Replacements in a nanobody against a polymerase nucleotidyl transferase domain

The target is a polymerase nucleotidyl transferase domain-containing protein from the Bacteroidota/Chlorobiota group.

Target sequence: MISLQEIIEKLNSHKSRLYKDYPIKSLGIFGSFSRSEQNKSSDLDILVDFTGKIGIRFIDLADELEDITGMKVDLVSRNGIKEKYLKSINSDLVFV

Starting nanobody, numbered sequentially along the chain: QVQLQESGGGLVQAGDSLRLSCTTSGSDFEIIIMGWFRQAPGEEREFGASINIEGNTRYADSVKGRFTISRDNAKNTVYLQMNSLKAEDTAVYYCAAKVIFPRGPPPVARYWGQGTQVTVSS

A model of the two together, with the target as the first chain:
């Protein structure tokens, strides 16, 4: 099972390209992986914040993140989440 | 808590269509992703389709072009429109929701429905 540190290393090795190709402001890992509570069936939860509109390219970004990590990725935009719920995960966010 | 209730399963002929529904109930959480998974006899549960809070959809290759996921936020309901059904689509279909609570632990959790049987005869 891939570790959180391995995931971070994989993402960091592609970070310059991802930020060039997509209007990304930040990428953070949350959920079970950020808390070291993952099991074999866990999906990788990634919170993305954008500098601009992404449109249908959101799907392309999710696919790239899956290719990079080798895992099923649940990609969630920060703008889609109400502030009171974001606060509950803030301390667990691991930024890439 | 969070509860998911599926409906719409049944026995159909190859080439037919079915629409599955999944209604989420409970309070004080935000659904960030809903989706459908399926499990054929003797197989592991596999991803079928998902829709996130912003309406972005994703599909497994095996169902692309035939299945469509959609959401009615007012009813807290997600639908799976299944067209051109094949015998290999026979499975128990599970609705899943990933939610964020305003407090934890854990502040993020995934919930499953009971499943609904879809059987496609040839």
């Amino acid at each position: 099972m891939i570790s959180l540190q391995e995931i971070i290393e994989k993402l960091n090795s592609h970070k310059s390209r991802l930020y060039k190709d997509y209007p990304i402001k930040s990428l953070g890992i949350f959920g079970s992986f950020s808390r070291s509570e993952q099991n074999k069936s866990s999906d990788l939860d990634i919170l993305v914040d954008f500098t601009g509109k992404i449109g249908i390219r959101f799907i392309d970004l999710a696919d790239e993140l899956e290719d990079i990590t080798g895992m099923k990725v649940d990609l969630v935009s920060r703008n889609g989440i109400k502030e009171k719920y974001l606060k509950s995960i803030n301390s667990d966010l691991v930024f890439v | 808590q969070v509860q998911l209730q599926e409906s719409g399963g049944g026995l159909v002929q190859a080439g037919d269509s079915l629409r599955l529904s999944c209604t989420t109930s409970g309070s004080d959480f935000e659904i960030i992703i809903m989706g459908w998974f399926r499990q054929a006899p003797g197989e592991e549960r596999e991803f079928g389709a998902s829709i996130n809070i912003e309406g972005n959809t994703r599909y497994a290759d095996s169902v692309k072009g035939r299945f469509t996921i959609s959401r009615d936020n007012a009813k807290n309901t997600v639908y799976l429109q299944m067209n051109s059904l094949k015998a290999e689509d026979t499975a128990v279909y599970y609705c899943a929701a990933k939610v964020i609570f305003p407090r934890g632990p854990p502040p993020v959790a995934r919930y499953w429905g009971q499943g609904t049987q879809v059987t496609v005869s040839s």

All structures and binding outcomes here are computed predictions, not measurements.

In trial 1, the binder with I100H and F101G in CDR3 should bind much less avidly than its parent, the best design so far. I100 lies against target I81, Y85 and I89, and the F101 backbone hydrogen-bonds to target S88. The variant cannot be placed reliably, but histidine may be too polar for this patch, and glycine may loosen the loop. The parent is kept, as after any loss.

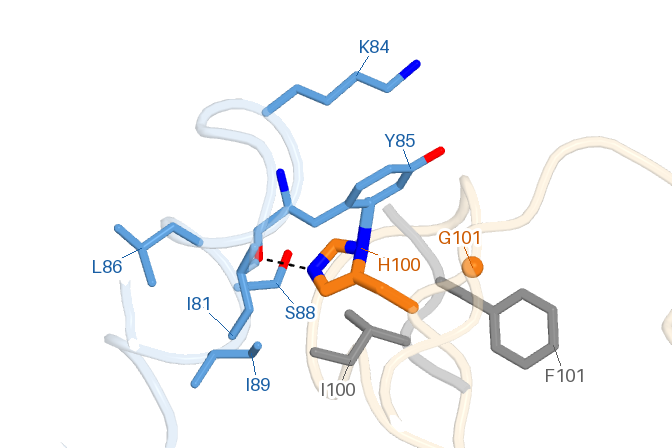
I100H and F101G near target I81, Y85, S88 and I89, with old side chains gray, new ones orange and target residues blue. Throughout, dashed lines are the polar contacts of just the one model drawn; the description keeps to bonds found in a majority of the models.

Trial 2 tests E30Q in CDR1 with K98Y in CDR3, and should come out behind the parent. E30 touches target I81 and Y85 and hydrogen-bonds to the K82 backbone, while K98 forms salt bridges with target D45 and D74. The new pose is uncertain, but losing a positive charge beside these aspartates is a plausible cost.

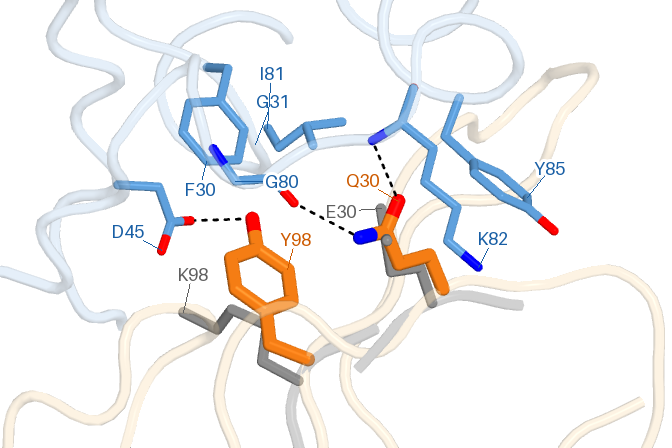
E30Q and K98Y near target D45, I81, K82 and Y85.

For the N56Y variant of trial 3, the predicted affinity improves. In CDR2, N56 contacts only target F58, whereas tyrosine also reaches target G55. The broad ring probably covers this surface better than a short amide does. N56Y is carried forward.

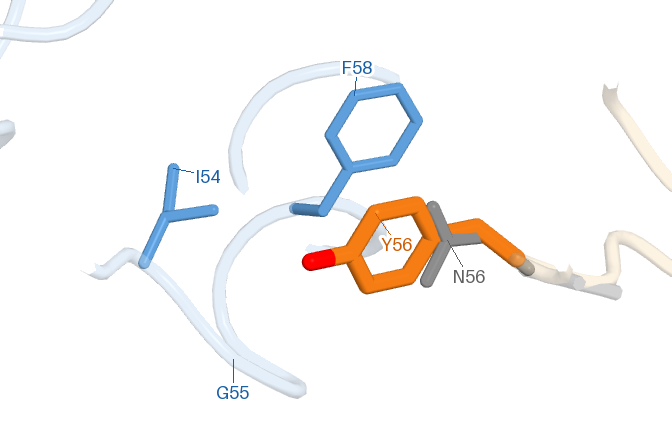
N56Y near target I54, G55 and F58.

When trial 4 makes E30D and P102L, modelled binding goes down. In CDR3, leucine preserves the contacts of proline with target K84 and Y85. The shorter D30 retains target Y85 but loses I81 and K82, and the salt bridge from binder D28 to target K84 disappears. Reduced reach at position 30 may be responsible, although neither replacement is tested alone.

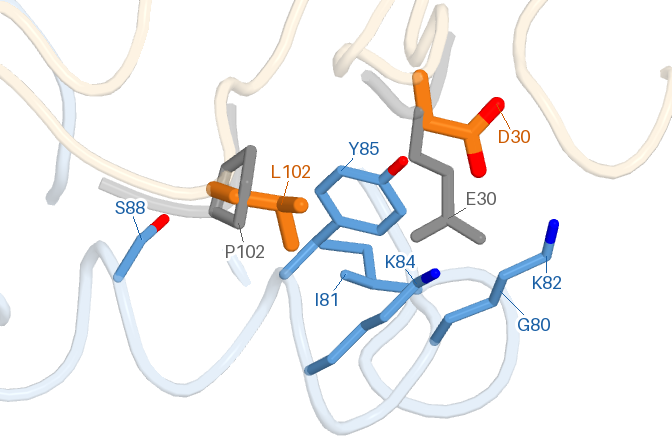
E30D and P102L near target I81, K82, K84 and Y85.

In trial 5, I32W in CDR1 with V108Y in CDR3 is predicted to be an affinity-enhancing change. W32 keeps the contacts of isoleucine with target F30, V76 and I81 and adds D45 and D74. Where V108 meets only target F30, tyrosine extends to G31, R35, I89 and D92, hydrogen-bonding to S34, D92 and the G31 backbone. Binder K98 also gains a salt bridge with target D43. Both aromatic side chains appear to fill unused space, though their contributions cannot be separated. Both join the parent.

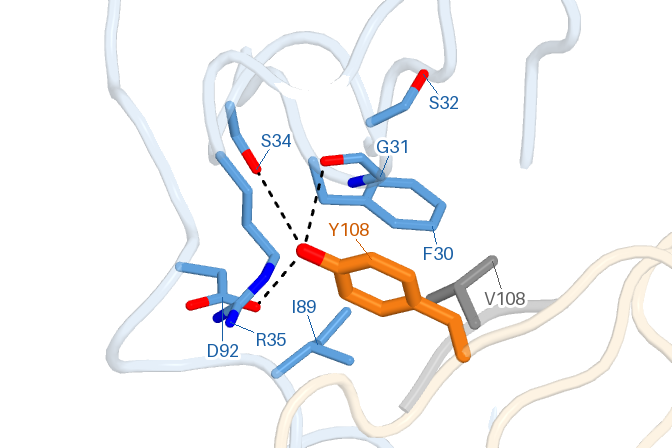
V108Y near target F30, G31, S34, R35, I89 and D92.

The trial 6 binder, with E54S in CDR2 and I100L, should bind far less avidly than the parent. E54 hydrogen-bonds to target S77 and rests against G80, while I100 occupies the hydrophobic patch around target Y85. No dependable pose emerges. Serine may be too short, or the different branching of leucine may fit poorly.

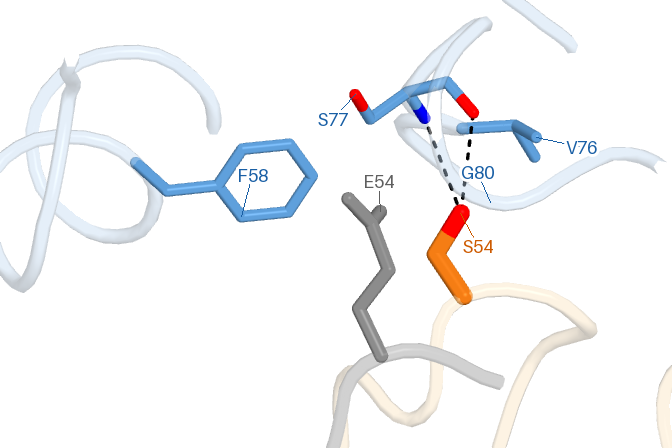
E54S near target V76, S77 and G80.

Trial 7 combines T57K in CDR2 with R110S in CDR3, and should finish well behind the parent. Binder position 57 only grazes target I59 with either side chain. Serine gives up the salt bridge from R110 to target D43, and binder E30 and W32 lose contact with target I81. The missing charge pair seems the likelier cause.

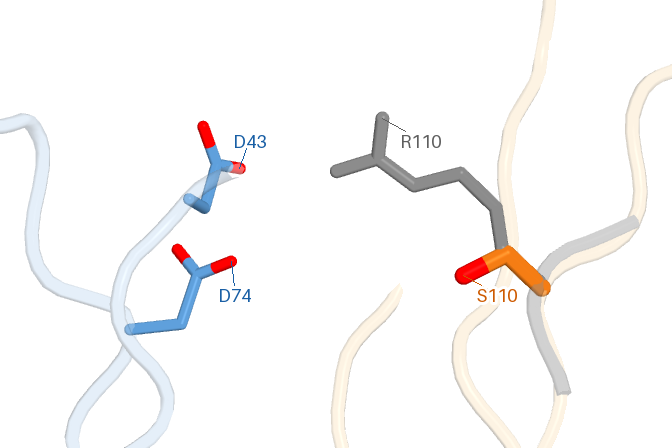
R110S near target D43 and D74.

For the N52I and K98R variant of trial 8, computed affinity declines sharply. N52 in CDR2 hydrogen-bonds to the target L75 backbone, and K98 pairs with target D43, D45 and D74. The new contacts are unresolved, but an isoleucine side chain cannot form that hydrogen bond, and arginine, though still positive, may be too bulky.

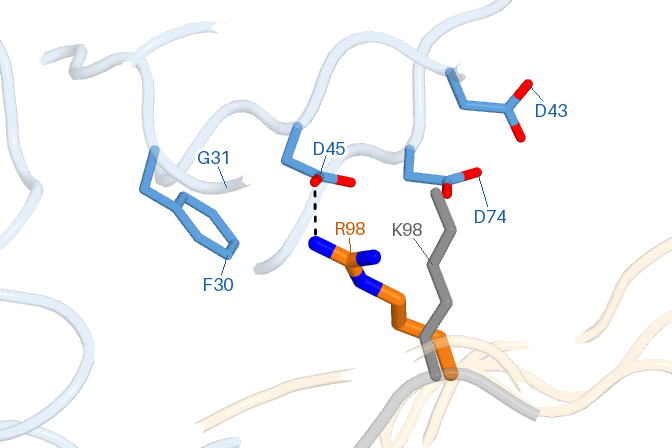
K98R near target D43, D45 and D74.

With I100R and P102R in trial 9, predicted binding goes down steeply. The parent residues form a nonpolar surface against target I81, K84, Y85 and I89, and the variant finds no convincing pose. Arginines would bring charge into a largely hydrophobic patch beside a lysine, which is probably unfavorable.

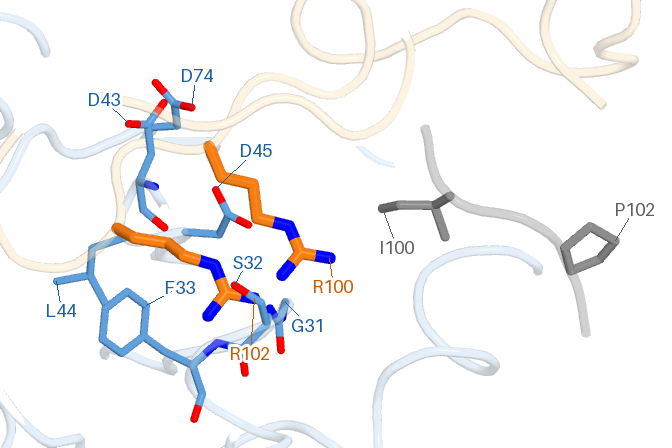
I100R and P102R overlaid on the parent's pose, with target D43, D45 and D74.

In trial 10, N52G is modelled as a strongly affinity-reducing change. It removes the side chain at the position that hydrogen-bonds to the target L75 backbone, and the binder's placement becomes uncertain. This lone replacement points to a need for asparagine, whether for that bond or because glycine makes CDR2 too flexible.

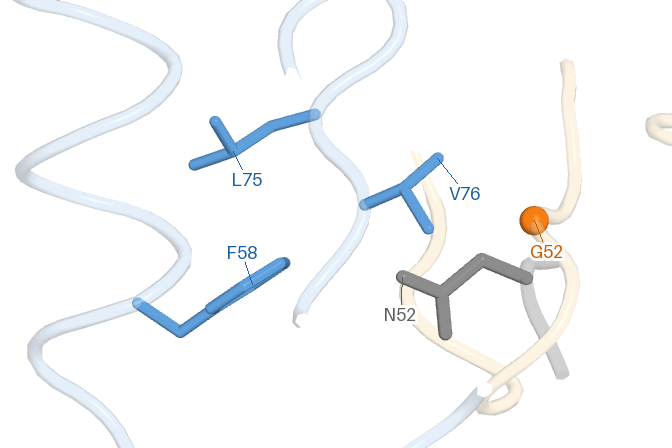
N52G near target F58, L75 and V76.

In trial 11, the binder with E54N and P105Q should bind much less avidly than the parent. N54 hydrogen-bonds to the backbone of target S77 and N79, but loses the S77 side-chain bond and G80 contact made by glutamate. In CDR3, P105 brushes target R35, whereas glutamine makes no lasting contact. The pose shifts, separating binder W32 from target F30. As with serine, a shorter side chain at position 54 may fail to hold the original arrangement.

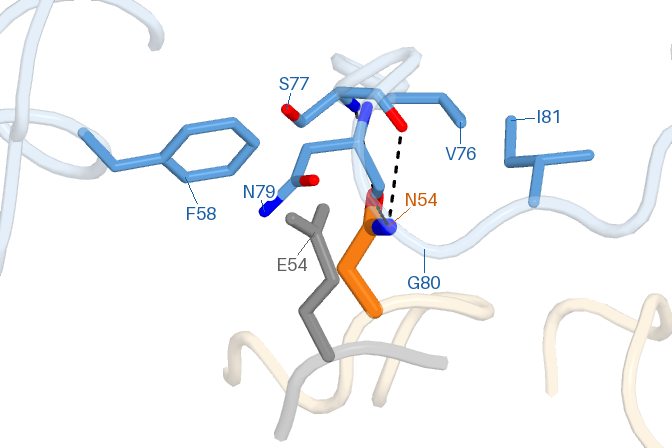
E54N near target S77, N79 and G80.

Trial 12 tests I53Y in CDR2, which should come out far behind the parent. I53 sits against target G80, and the tyrosine variant has no trustworthy pose. Glycine allows a close approach to the target backbone, perhaps leaving no room for a ring.

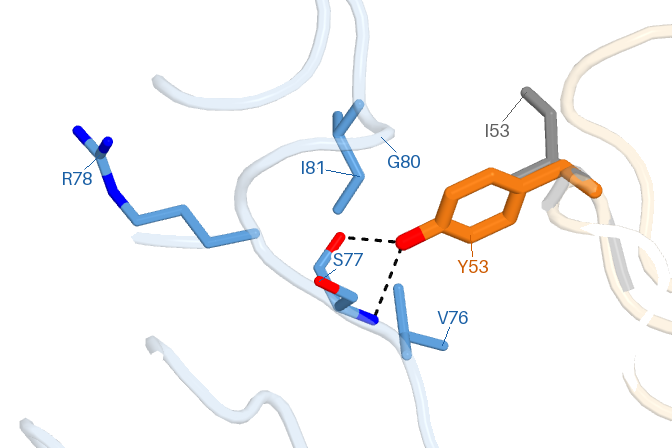
I53Y near target S77, G80 and I81.

For the R58L variant of trial 13, expected affinity declines greatly. Binder R58 in CDR2 lies against target A62 and forms salt bridges with D63 and E66 on the same helix. The variant cannot be positioned with confidence, plausibly because leucine offers these acidic residues no complementary charge.

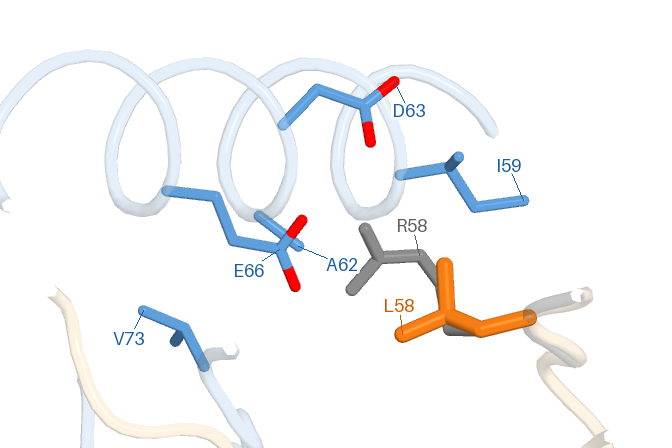
R58L overlaid on the parent's pose, with target A62, D63 and E66.

When trial 14 makes D28Q and E30M in CDR1, computed binding drops markedly. In the parent, D28 pairs with target K84, and E30 contacts target I81, K82 and Y85. Both negative charges are removed, but without a reliable pose the contacts do not reveal which replacement matters.

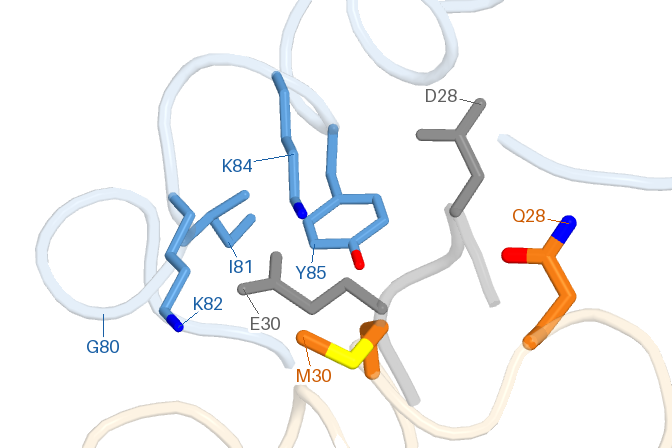
D28Q and E30M near target I81, K82, K84 and Y85.

In trial 15, R110W is predicted to be a strongly affinity-reducing change. Tryptophan cannot reproduce the salt bridge to target D43, and the complex is poorly defined. Losses with both a small and a large neutral residue here suggest that the charge is what counts.

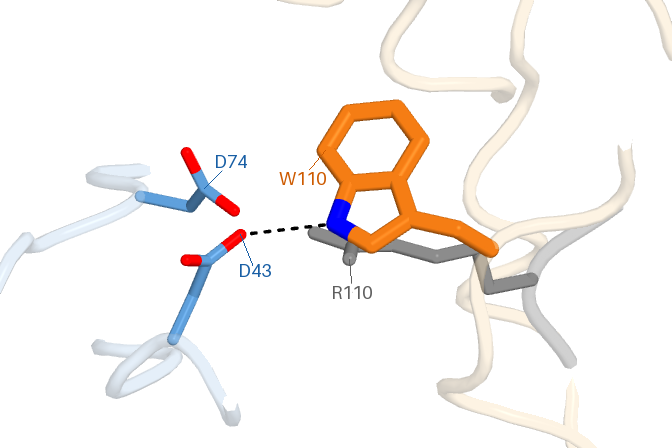
R110W near target D43 and D74.

The trial 16 binder, with P107S in CDR3, should bind far less avidly than the parent. Proline nestles against target S88 and I89, whereas serine has no stable partner. Binder E30 and W32 also lose target I81, so the rigid ring may help seat the wider interface.

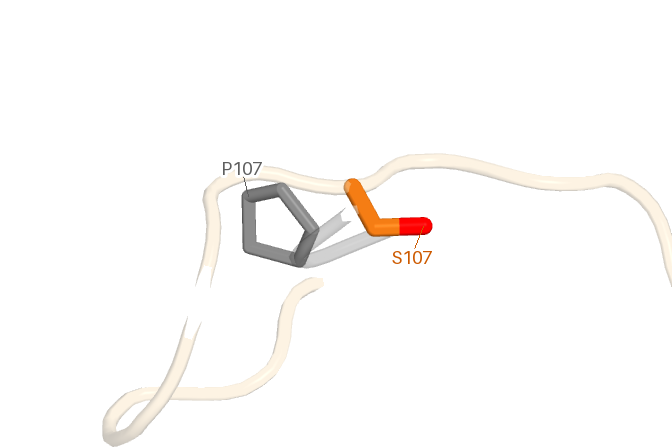
P107S, with the parent overlaid on the new pose and no target residue close enough to draw.

Trial 17 pairs I53G with F101W, and should fall well behind the parent. I53 contacts target G80, and F101 hydrogen-bonds to target S88 through its backbone. The variant's pose is unclear. Glycine presumably forfeits the packing at position 53, while a backbone contact says little about the effect of tryptophan.

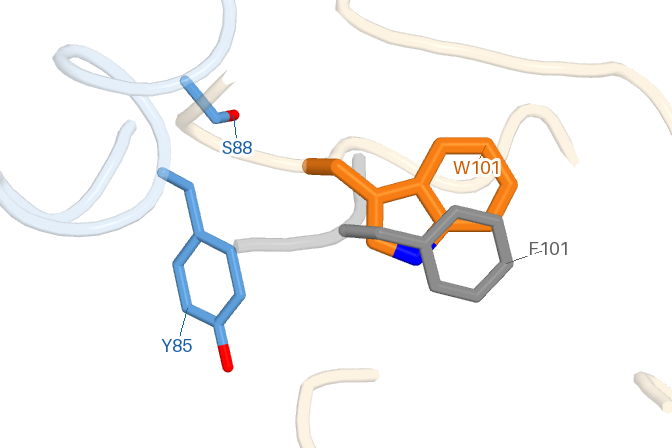
F101W overlaid on the parent's pose, with target Y85 and S88.

For the E30I and Y108F variant of trial 18, predicted affinity improves. I30 keeps target I81 and Y85 but gives up K82. F108 retains the packing against target F30, G31, R35, I89 and D92 without the hydrogen bonds of tyrosine, and binder W32 loses target I81. Since contacts are only lost, they do not explain the gain, though burying fewer polar groups may cost less in shed water. Both replacements are kept.

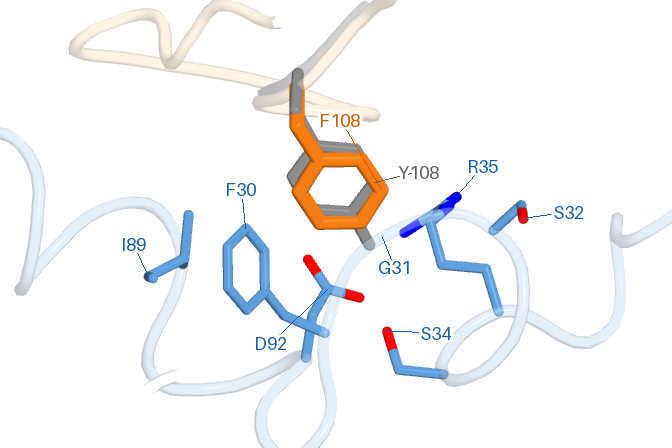
Y108F near target F30, G31, R35, I89 and D92.

The best design carries E30I, I32W, N56Y and V108F, and is predicted to bind far better than the starting nanobody, with a confidently modelled interface.

Final sequence: QVQLQESGGGLVQAGDSLRLSCTTSGSDFIIWIMGWFRQAPGEEREFGASINIEGYTRYADSVKGRFTISRDNAKNTVYLQMNSLKAEDTAVYYCAAKVIFPRGPPPFARYWGQGTQVTVSS

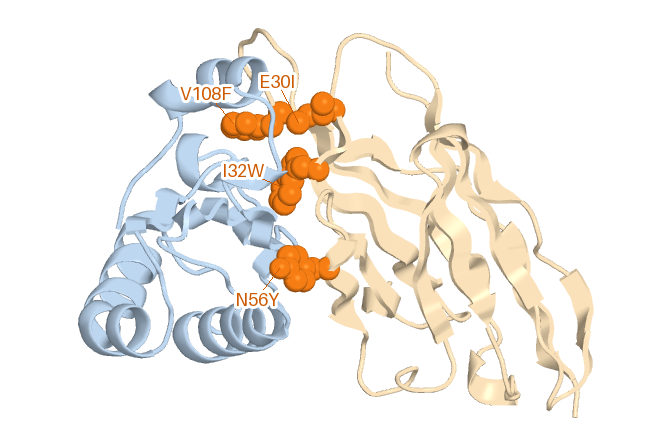
The final complex, with the target pale blue, the binder pale orange and side chains that differ from the start as orange spheres.

Against this target, the predictions favor aromatic side chains at binder position 56, beside target F58, and jointly at 32 and 108, around target F30. They also favor nonpolar packing from binder I30, I100, P102 and P107 across target I81, Y85 and I89. Hydrogen bonds from positions 30 and 108 appear dispensable, whereas those from binder N52 and E54 to target L75 and S77 seem worth preserving. Positive charge is favored opposite the acidic patches, with binder R58 facing target D63 and E66, K98 facing D43, D45 and D74, and R110 facing D43. The predictions argue against neutralizing these charges, placing tyrosine at 53, or trading N52 for glycine or P107 for serine. With less certainty, because the evidence comes from paired replacements, they also disfavor shortening E54 and altering K98 or I100, even conservatively.